Reading a Loop-Rich Surface: A Nanobody on an NHL Repeat Protein

How does a binder hold a surface built largely from loops? Glycines there offer exposed backbone but no side chains to grip, positive charges are scattered about, and greasy patches are small. A good partner must reach backbone groups, respect the charges and still bury some surface. The target is an NHL repeat-containing protein from the rotifer Rotaria sp. Silwood1, possibly one domain of it. The binder is a nanobody, numbered sequentially along its chain.

Target sequence: MDENGSLYITDGGKNEVRRYRRGESQGTVVAGGNGYGNRLDQLSYPRYVFVDRDHSVYVSDEGNHRVMKWMEGAKQGIVVAGGQGQGNDLTQLSYPLGVVVDQLGTVYVADRGNNRIMRWPKGATQGSVIVGGNGK

Starting nanobody: QVQLVESGGGLVQPRGSLRLSCAASGFISSILYMSWYRQAPGKEREMVSTIRIGNGDTNYSDSVKGRFTISRDNAKNTVYLHMNSLKPEDTAVYYCNASTREDQPWGQGTQVTVSS

Predicted structure:
Amino acid sequence: MDENGSLYITDGGKNEVRRYRRGESQGTVVAGGNGYGNRLDQLSYPRYVFVDRDHSVYVSDEGNHRVMKWMEGAKQGIVVAGGQGQGNDLTQLSYPLGVVVDQLGTVYVADRGNNRIMRWPKGATQGSVIVGGNGK
Amino acid sequence: QVQLVESGGGLVQPRGSLRLSCAASGFISSILYMSWYRQAPGKEREMVSTIRIGNGDTNYSDSVKGRFTISRDNAKNTVYLHMNSLKPEDTAVYYCNASTREDQPWGQGTQVTVSS
């Protein structure tokens, strides 16, 4: 939920994130919704969502091995973590799951396929391992 | 910051060809993707083509596949949209877009008009 009580739900089957305002039976697509794929306006099996105070939507785009940020009203996302192919380099993720973002815009992502949690400062070209990854 | 300048728009006859250019300047090493979008009167801005800078992978909307080609010249930090077999429905303002890990700056747009 965001601070206004809106609910954000990932739909892996439709490859989108929907926002439901209080009292709405139909949601609004706020990320993805342009089919399964790896374009900046697409998602592939989105898993988790975090919403910041500016109502930007951060989504773990599991099938594309990246975390995307969709600013409110945006027609495409920004790759804020991973997105350099599936792998274990510091520029890469493998099947990312949980995502949280601090007030500075730093992304913390559960990099499940690599058994690590990575920290990606805003704008960074690579992340750093803060938990796991070195012997599990 | 990344700045983008489009050029090459103009009036062209149906089934004609046109090449758009988008020159990038500033922190160009931060760019992960460069894209062309277009916006026809009364319509929303729509994706036309995207190129991934790192590996050169391209994507096209269904409406332009087989007719348009995106390419880049890394030495000039310039991305091109080669438009062939143009149709009146391709008439729009064409915008260049770059995507970094922080922002997605836009160019000012260049008008393409395909006469009917």

Every structure and outcome below is computed, not measured, so experiments could tell a different story.

On the target, Arg39, Arg66, Lys75 and Lys122 supply positive charge, Leu40, Ile78 and Val79 supply greasy surface, and Gly77, Gly82, Gly83 and Gly123 lie in loops. In the starting model, binder Arg101 hydrogen-bonds to the backbone of target Val79, Gly82 and Ala124, while binder Glu44 forms a salt bridge with target Lys75. Each round tests one or two swaps on the template, the best design so far. Try to guess each answer before reading it.

Round 1. Q: Binder Asn59, in CDR2, rests against target Arg39. Asp103, in CDR3, only grazes target Ile78. Tell me if asparagine 59 to serine plus aspartate 103 to arginine compromises binding.
A: Yes, binding is predicted to be compromised, and the template stays as it is. The model gives no reliable placement for the variant, so its new contacts cannot be read. Serine is smaller than asparagine, which may leave Arg39 less covered, but the two swaps cannot be separated.

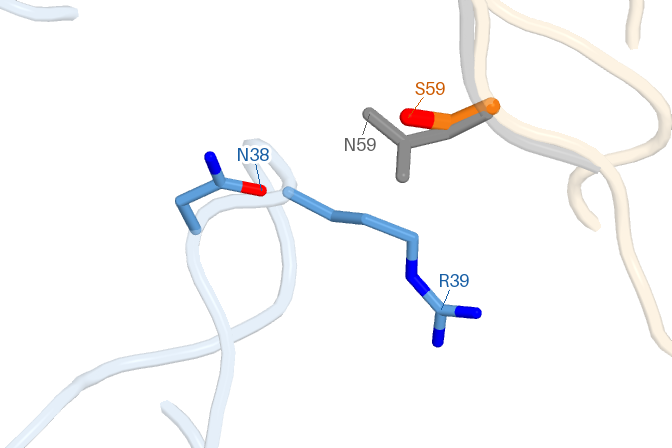
Asparagine 59 to serine near target Asn38 and Arg39, with the variant laid onto the earlier design's pose; the old side chain is gray, the new one orange and the target's residues blue. In every panel, a dashed line is a polar contact in that particular model; the text counts only contacts that most of the models share.

Round 2. Q: In CDR3, binder Asn97 hydrogen-bonds to target Gln76, and Ser99 lightly touches target Leu40, Gly77 and Ile78. If asparagine 97 to histidine and serine 99 to valine went into the binder, would the complex with the target be more or less stable?
A: Less stable, by prediction; the template is unchanged. The variant's position is too uncertain to list contacts. Histidine replaces the amide that faces Gln76 with a ring, which may disturb that hydrogen bond, though valine 99 could share the blame.

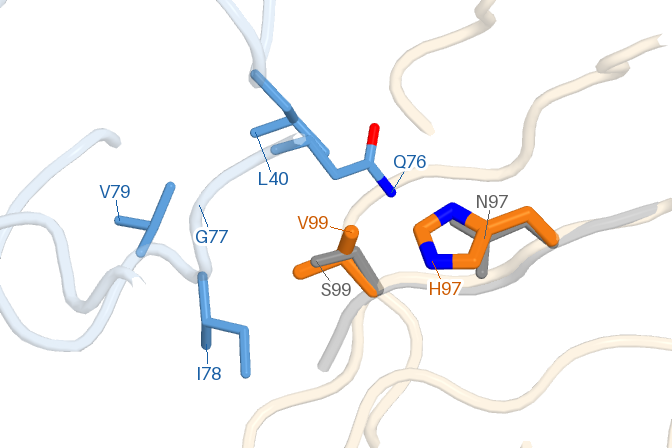
Serine 99 to valine and asparagine 97 to histidine, laid onto the earlier design's pose, with target Leu40, Gln76, Gly77, Ile78 and Val79.

Round 3. Q: Binder Arg52, in CDR2, hydrogen-bonds to the backbone of target Gly83, and Asn59 again lies on target Arg39. I'd be very thankful if you could tell me whether the variant with arginine 52 to isoleucine and asparagine 59 to leucine loses or gains affinity relative to the template.
A: It loses affinity in the prediction, so the template stands. No trustworthy pose emerges. Both new side chains are nonpolar and cannot hydrogen-bond, so the contact with Gly83 is probably lost; how much each swap costs is unknown.

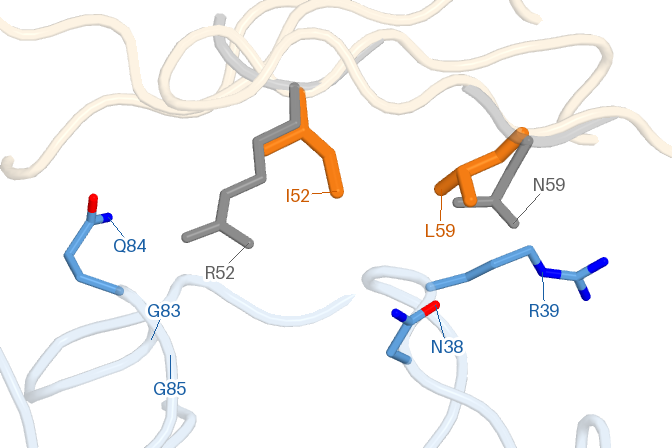
Asparagine 59 to leucine and arginine 52 to isoleucine, laid onto the earlier design's pose, with target Asn38, Arg39, Gly83, Gln84 and Gly85.

Round 4. Q: Binder Tyr33, in CDR1, packs against target Leu40, while Asn59 covers target Arg39. What does tyrosine 33 to lysine together with asparagine 59 to serine do to the strength of the complex?
A: It weakens it, according to the model, and the template does not change. The new contacts remain unresolved. Lysine gives up an aromatic ring and adds positive charge near target Arg39 and Arg66, a plausible source of repulsion, but serine 59 may contribute too.

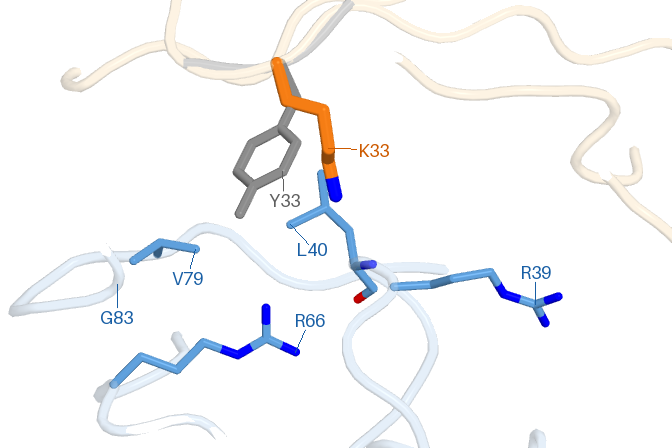
Tyrosine 33 to lysine, laid onto the earlier design's pose, with target Arg39, Leu40, Arg66, Val79 and Gly83.

Round 5. Q: Binder Thr50, in CDR2, makes no steady contact with the target. Does the threonine 50 to glutamine variant enhance binding of the binder to the target?
A: Yes, it is predicted to enhance binding, and glutamine 50 joins the template. The new side chain hydrogen-bonds to the backbone of target Leu40 and packs on that residue. Glutamine is longer than threonine and still polar, which likely lets it reach a backbone group that threonine misses.

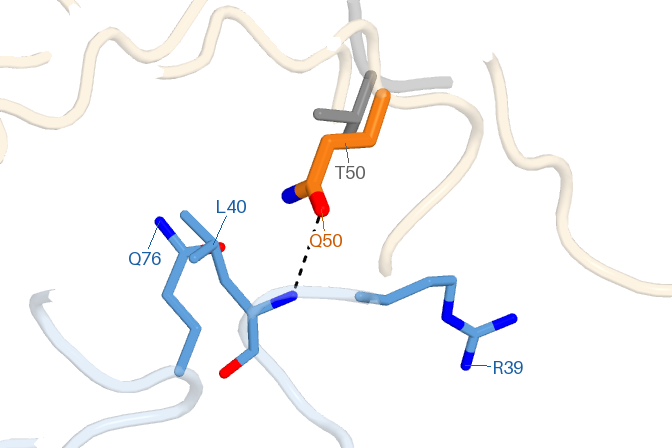
Threonine 50 to glutamine near target Arg39, Leu40 and Gln76.

Round 6. Q: Binder Asn97 hydrogen-bonds to target Gln76. Nearby in CDR3, Gln104 packs on target Gln76 and Ile78 and hydrogen-bonds to the backbone of target Gly77. Tell me if asparagine 97 to glutamine plus glutamine 104 to serine compromises binding.
A: Yes, the prediction has binding badly compromised, and the template is kept. The variant cannot be placed with confidence. Serine is much shorter than glutamine, so the packing at 104 probably shrinks, yet the effect of glutamine 97 is not isolated.

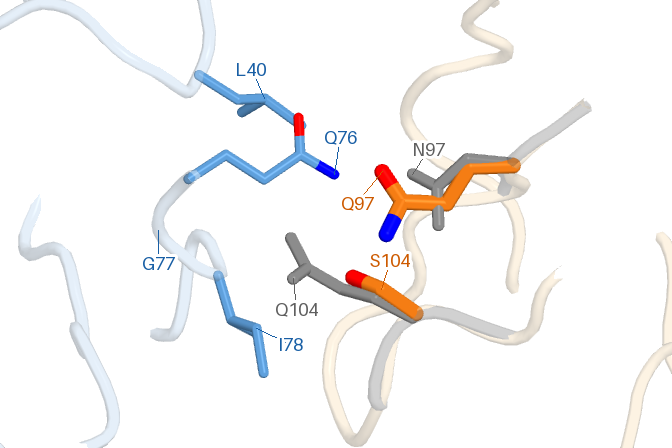
Glutamine 104 to serine and asparagine 97 to glutamine, laid onto the earlier design's pose, with target Leu40, Gln76, Gly77 and Ile78.

Round 7. Q: Binder Gln50 now holds target Leu40 by packing and a backbone hydrogen bond, while Gly54, also in CDR2, has no steady contact. If glutamine 50 to glutamate and glycine 54 to tyrosine went into the binder, would the complex with the target be more or less stable?
A: More stable, the model suggests, and both swaps enter the template. Glu50 keeps its hydrogen bond to the Leu40 backbone and now packs on target Arg39. Tyr54 packs on target Gln84 and Gly85 and hydrogen-bonds to the backbone of Gly85. Tyr33 gains a hydrogen bond to target Arg66, while Arg52 loses its contacts with Gly83 and Gln84, and Tyr37 its packing on Gln76. Negative charge beside Arg39 and a ring where there was no side chain both look helpful, but their shares are unknown.

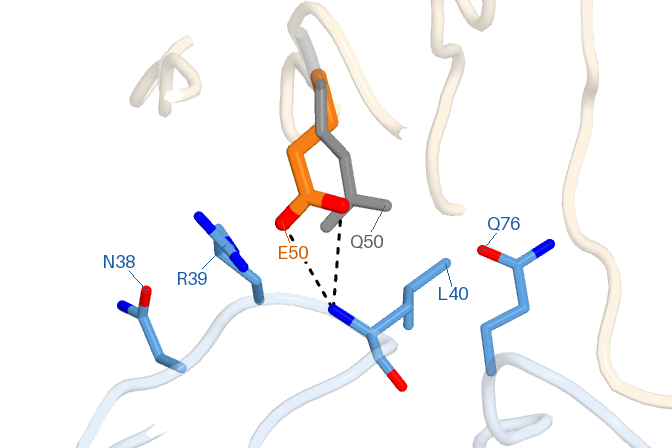
Glutamine 50 to glutamate near target Asn38, Arg39, Leu40 and Gln76.

Round 8. Q: Binder Glu102, in CDR3, packs on target Gly123. I'd be very thankful if you could tell me whether the glutamate 102 to tyrosine variant loses or gains affinity relative to the template.
A: It loses a great deal of affinity in the prediction, and the template remains. No dependable contacts can be reported for Tyr102. Its bulky ring may fit poorly here, though the contacts cannot confirm that.

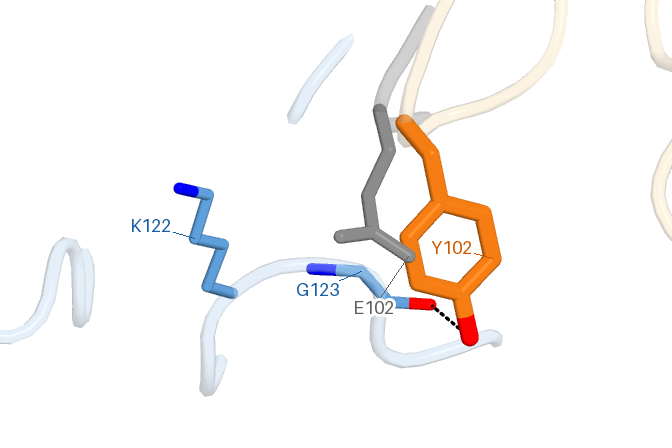
Glutamate 102 to tyrosine near target Lys122 and Gly123.

Round 9. Q: Binder Arg101 hydrogen-bonds to the backbone of target Gly82 and Ala124 and packs on target Trp120 and Gly123; Glu102 also packs on Gly123. What does arginine 101 to valine with glutamate 102 to leucine do to the strength of the complex?
A: It weakens it severely, by prediction, leaving the template untouched. The variant's pose is unsettled. Valine is short and nonpolar, so it cannot replace arginine's side-chain hydrogen bonds, a likely cost; leucine 102 is not tested separately here.

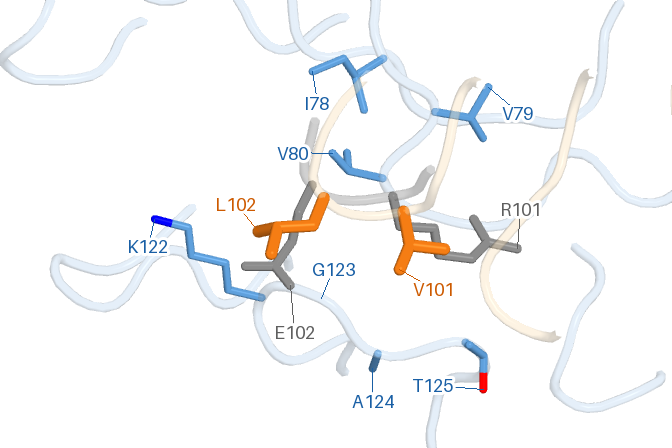
Arginine 101 to valine and glutamate 102 to leucine near target Ile78, Val79, Val80, Lys122, Gly123, Ala124 and Thr125.

Round 10. Q: Binder Glu50 packs on target Arg39 and hydrogen-bonds to the Leu40 backbone. Tyr54 packs on target Gln84 and Gly85 and hydrogen-bonds to the Gly85 backbone. Does the variant with glutamate 50 to threonine and tyrosine 54 to arginine enhance binding of the binder to the target?
A: No, it is predicted to reduce binding greatly, so the template holds. Arg54 finds plenty: packing on Gln84, a hydrogen bond to its backbone, another to target Thr91 and a salt bridge with target Asp89. But Thr50 touches nothing steadily, and Tyr33 loses its hydrogen bond to Arg66. Losing the charge and reach of Glu50 may outweigh the gains, though the pair hides each swap's share.

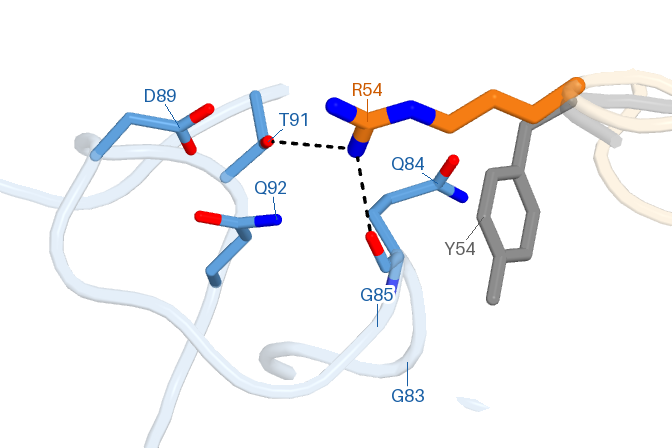
Tyrosine 54 to arginine near target Gly83, Gln84, Gly85, Asp89, Thr91 and Gln92.

Round 11. Q: Binder Ser99 sits in CDR3, barely meeting target Leu40, Gly77 and Ile78. Tell me if serine 99 to proline compromises binding.
A: Yes, binding is heavily compromised in the prediction, and the template stays. The model cannot place the variant firmly. Since Ser99 contacts so little, lost contacts explain little; proline's rigid ring may instead disturb the shape of the loop.

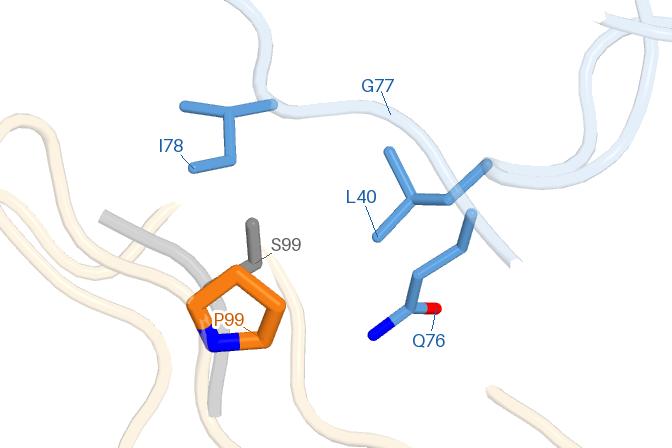
Serine 99 to proline, laid onto the earlier design's pose, with target Leu40, Gln76, Gly77 and Ile78.

Round 12. Q: Binder Tyr54 lies on target Gln84 and Gly85, and Arg101 holds the backbone of Gly82 and Ala124 beside Trp120 and Gly123. If tyrosine 54 to tryptophan and arginine 101 to phenylalanine went into the binder, would the complex with the target be more or less stable?
A: Far less stable, as modelled; the template is retained. New contacts cannot be assigned. Phenylalanine offers a ring but no side-chain hydrogen bonds, which probably hurts at 101. Tryptophan 54 cannot be judged from this pair.

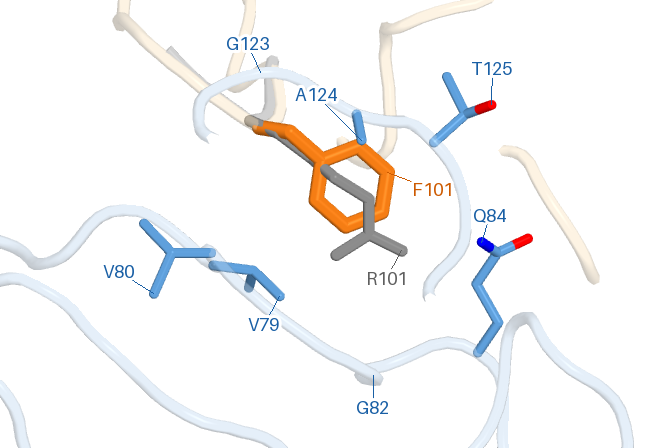
Arginine 101 to phenylalanine near target Val79, Val80, Gly82, Gln84, Gly123, Ala124 and Thr125.

Round 13. Q: Binder Tyr33 packs on target Leu40 and hydrogen-bonds to target Arg66, while Tyr54 covers Gln84 and Gly85. I'd be very thankful if you could tell me whether the variant with tyrosine 33 to phenylalanine and tyrosine 54 to arginine loses or gains affinity relative to the template.
A: It loses affinity, the prediction says, and the template is unchanged. Phe33 still packs on Leu40 but, without a hydroxyl, drops the bond to Arg66. Arg54 again reaches Gln84, Asp89 and Thr91. Tyr37 regains packing on Gln76, and Glu102 leaves Gly123. The missing hydroxyl is one likely cost; Arg54's own effect stays unclear.

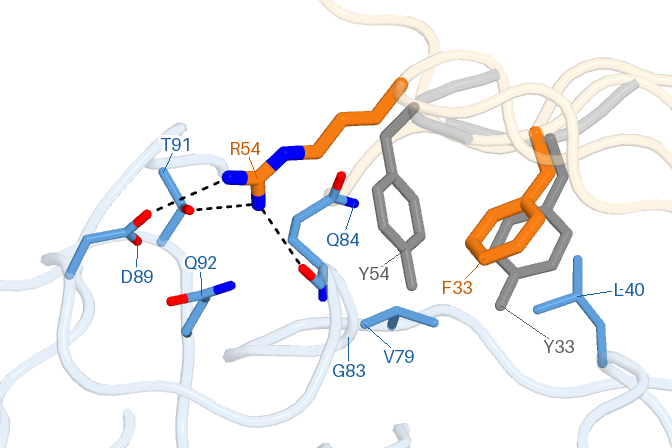
Tyrosine 54 to arginine and tyrosine 33 to phenylalanine near target Leu40, Val79, Gly83, Gln84, Asp89, Thr91 and Gln92.

Round 14. Q: Binder Arg52 now packs on and hydrogen-bonds to target Asn38, and Glu102 packs on target Gly123. What does arginine 52 to leucine with glutamate 102 to isoleucine do to the strength of the complex?
A: It strengthens it, by prediction, and both swaps enter the template. Leu52 keeps the packing on Asn38 without the hydrogen bond, Ile102 packs on target Lys122, and Tyr33 gains a hydrogen bond to the Asn38 backbone. Removing Arg52's positive charge from a site rich in target arginines and lysines may help, but the pair does not show which swap matters more.

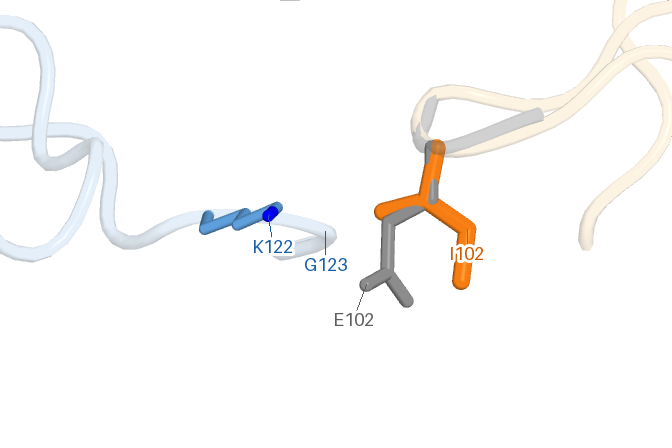
Glutamate 102 to isoleucine near target Lys122 and Gly123.

Round 15. Q: Binder Arg101 packs on target Ala81, Trp120 and Gly123 and hydrogen-bonds to the backbone of Gly82 and Ala124. Does the arginine 101 to methionine variant enhance binding of the binder to the target?
A: No, it is predicted to reduce binding sharply, and the template stands. The pose is too doubtful to read. Methionine is long but uncharged and cannot replace arginine's hydrogen bonds, the likeliest loss. This swap comes alone, so the predicted drop belongs to position 101.

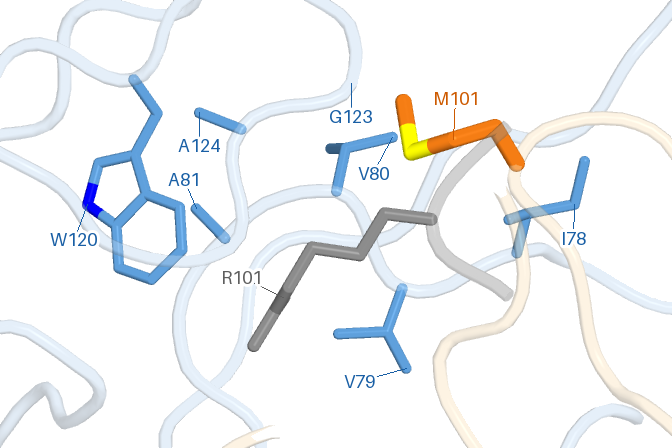
Arginine 101 to methionine near target Ile78, Val79, Val80, Ala81, Trp120, Gly123 and Ala124.

Round 16. Q: Binder Tyr33 packs on Leu40 and hydrogen-bonds to Arg66 and to the Asn38 backbone; Glu50 packs on Arg39 and hydrogen-bonds to the Leu40 backbone. Tell me if tyrosine 33 to phenylalanine plus glutamate 50 to valine compromises binding.
A: Yes, binding is strongly compromised in the model, so the template is kept. No contacts can be stated confidently. Both swaps remove polar groups that hydrogen-bond to the target, a probable shared cause.

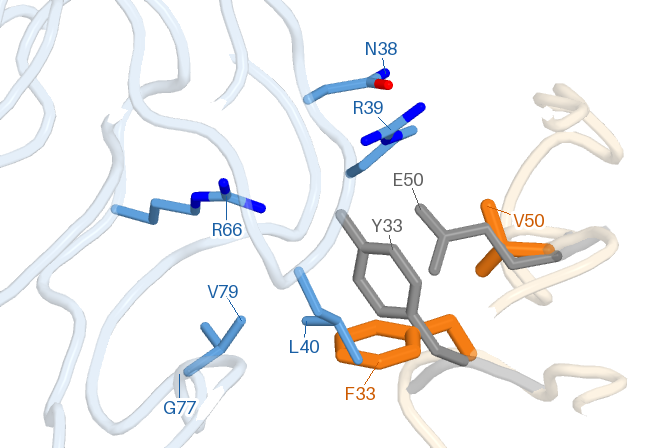
Tyrosine 33 to phenylalanine and glutamate 50 to valine, laid onto the earlier design's pose, with target Asn38, Arg39, Leu40, Arg66, Gly77 and Val79.

Round 17. Q: Binder Tyr33 keeps those same contacts with Asn38, Leu40 and Arg66, and Tyr54 packs on Gln84 and Gly85. If tyrosine 33 to phenylalanine and tyrosine 54 to valine went into the binder, would the complex with the target be more or less stable?
A: Much less stable, by prediction, and the template is unchanged. Phe33 packs on Leu40 and Val79 but loses both hydrogen bonds. Val54 touches only Gln84. Arg101 gains a hydrogen bond to the Val79 backbone, while Leu32 loses its packing there. The lost hydroxyl and the smaller side chain at 54 may both count.

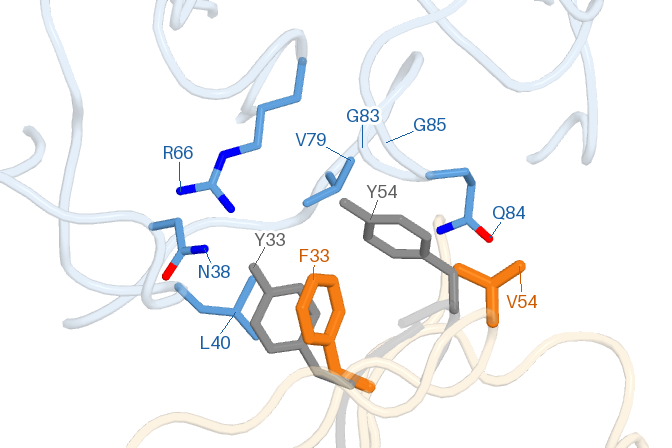
Tyrosine 33 to phenylalanine and tyrosine 54 to valine near target Asn38, Leu40, Arg66, Val79, Gly83, Gln84 and Gly85.

The best design overall is the template left by round 14. It differs from the start by glutamate 50, leucine 52, tyrosine 54 and isoleucine 102, and its binding is predicted to be far better.

Final nanobody: QVQLVESGGGLVQPRGSLRLSCAASGFISSILYMSWYRQAPGKEREMVSEILIYNGDTNYSDSVKGRFTISRDNAKNTVYLHMNSLKPEDTAVYYCNASTRIDQPWGQGTQVTVSS

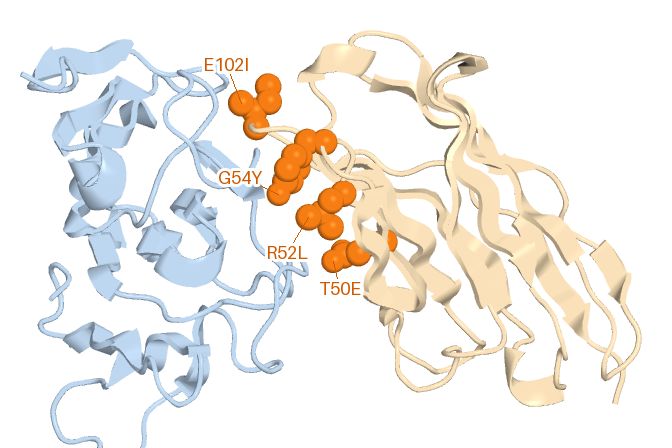
The whole final complex, with the target pale blue, the binder pale orange and the side chains that differ from the start shown as orange spheres.

What does this target want from a binder? The predictions most clearly favor arginine at 101, where it packs near Trp120 and hydrogen-bonds to loop backbone; valine, phenylalanine and methionine all fare far worse there, methionine on its own. At 50 they favor a long polar side chain that reaches the Leu40 backbone. Glutamine helps alone, and glutamate, beside Arg39, does better still in company with tyrosine 54. Threonine and valine at 50 appear only in losing pairs.

Tyrosine is favored at 33, for packing on Leu40 and hydrogen bonds to Arg66 and Asn38, and at 54, for covering Gln84 and Gly85. Their replacements were always tested in pairs, so the size of each effect is uncertain. Arginine 54 is a useful warning: more visible contacts need not mean a better prediction.

Leucine 52 and isoleucine 102 are favored together. Isoleucine 52 fails earlier, but beside leucine 59 and on a different template, so nonpolar side chains at 52 are not ruled out. At 102, tyrosine is best avoided. At 99, so is proline, and serine is the safer choice. Keeping asparagine at 59 and 97 and glutamine at 104 also looks prudent, though no swap there was tested alone.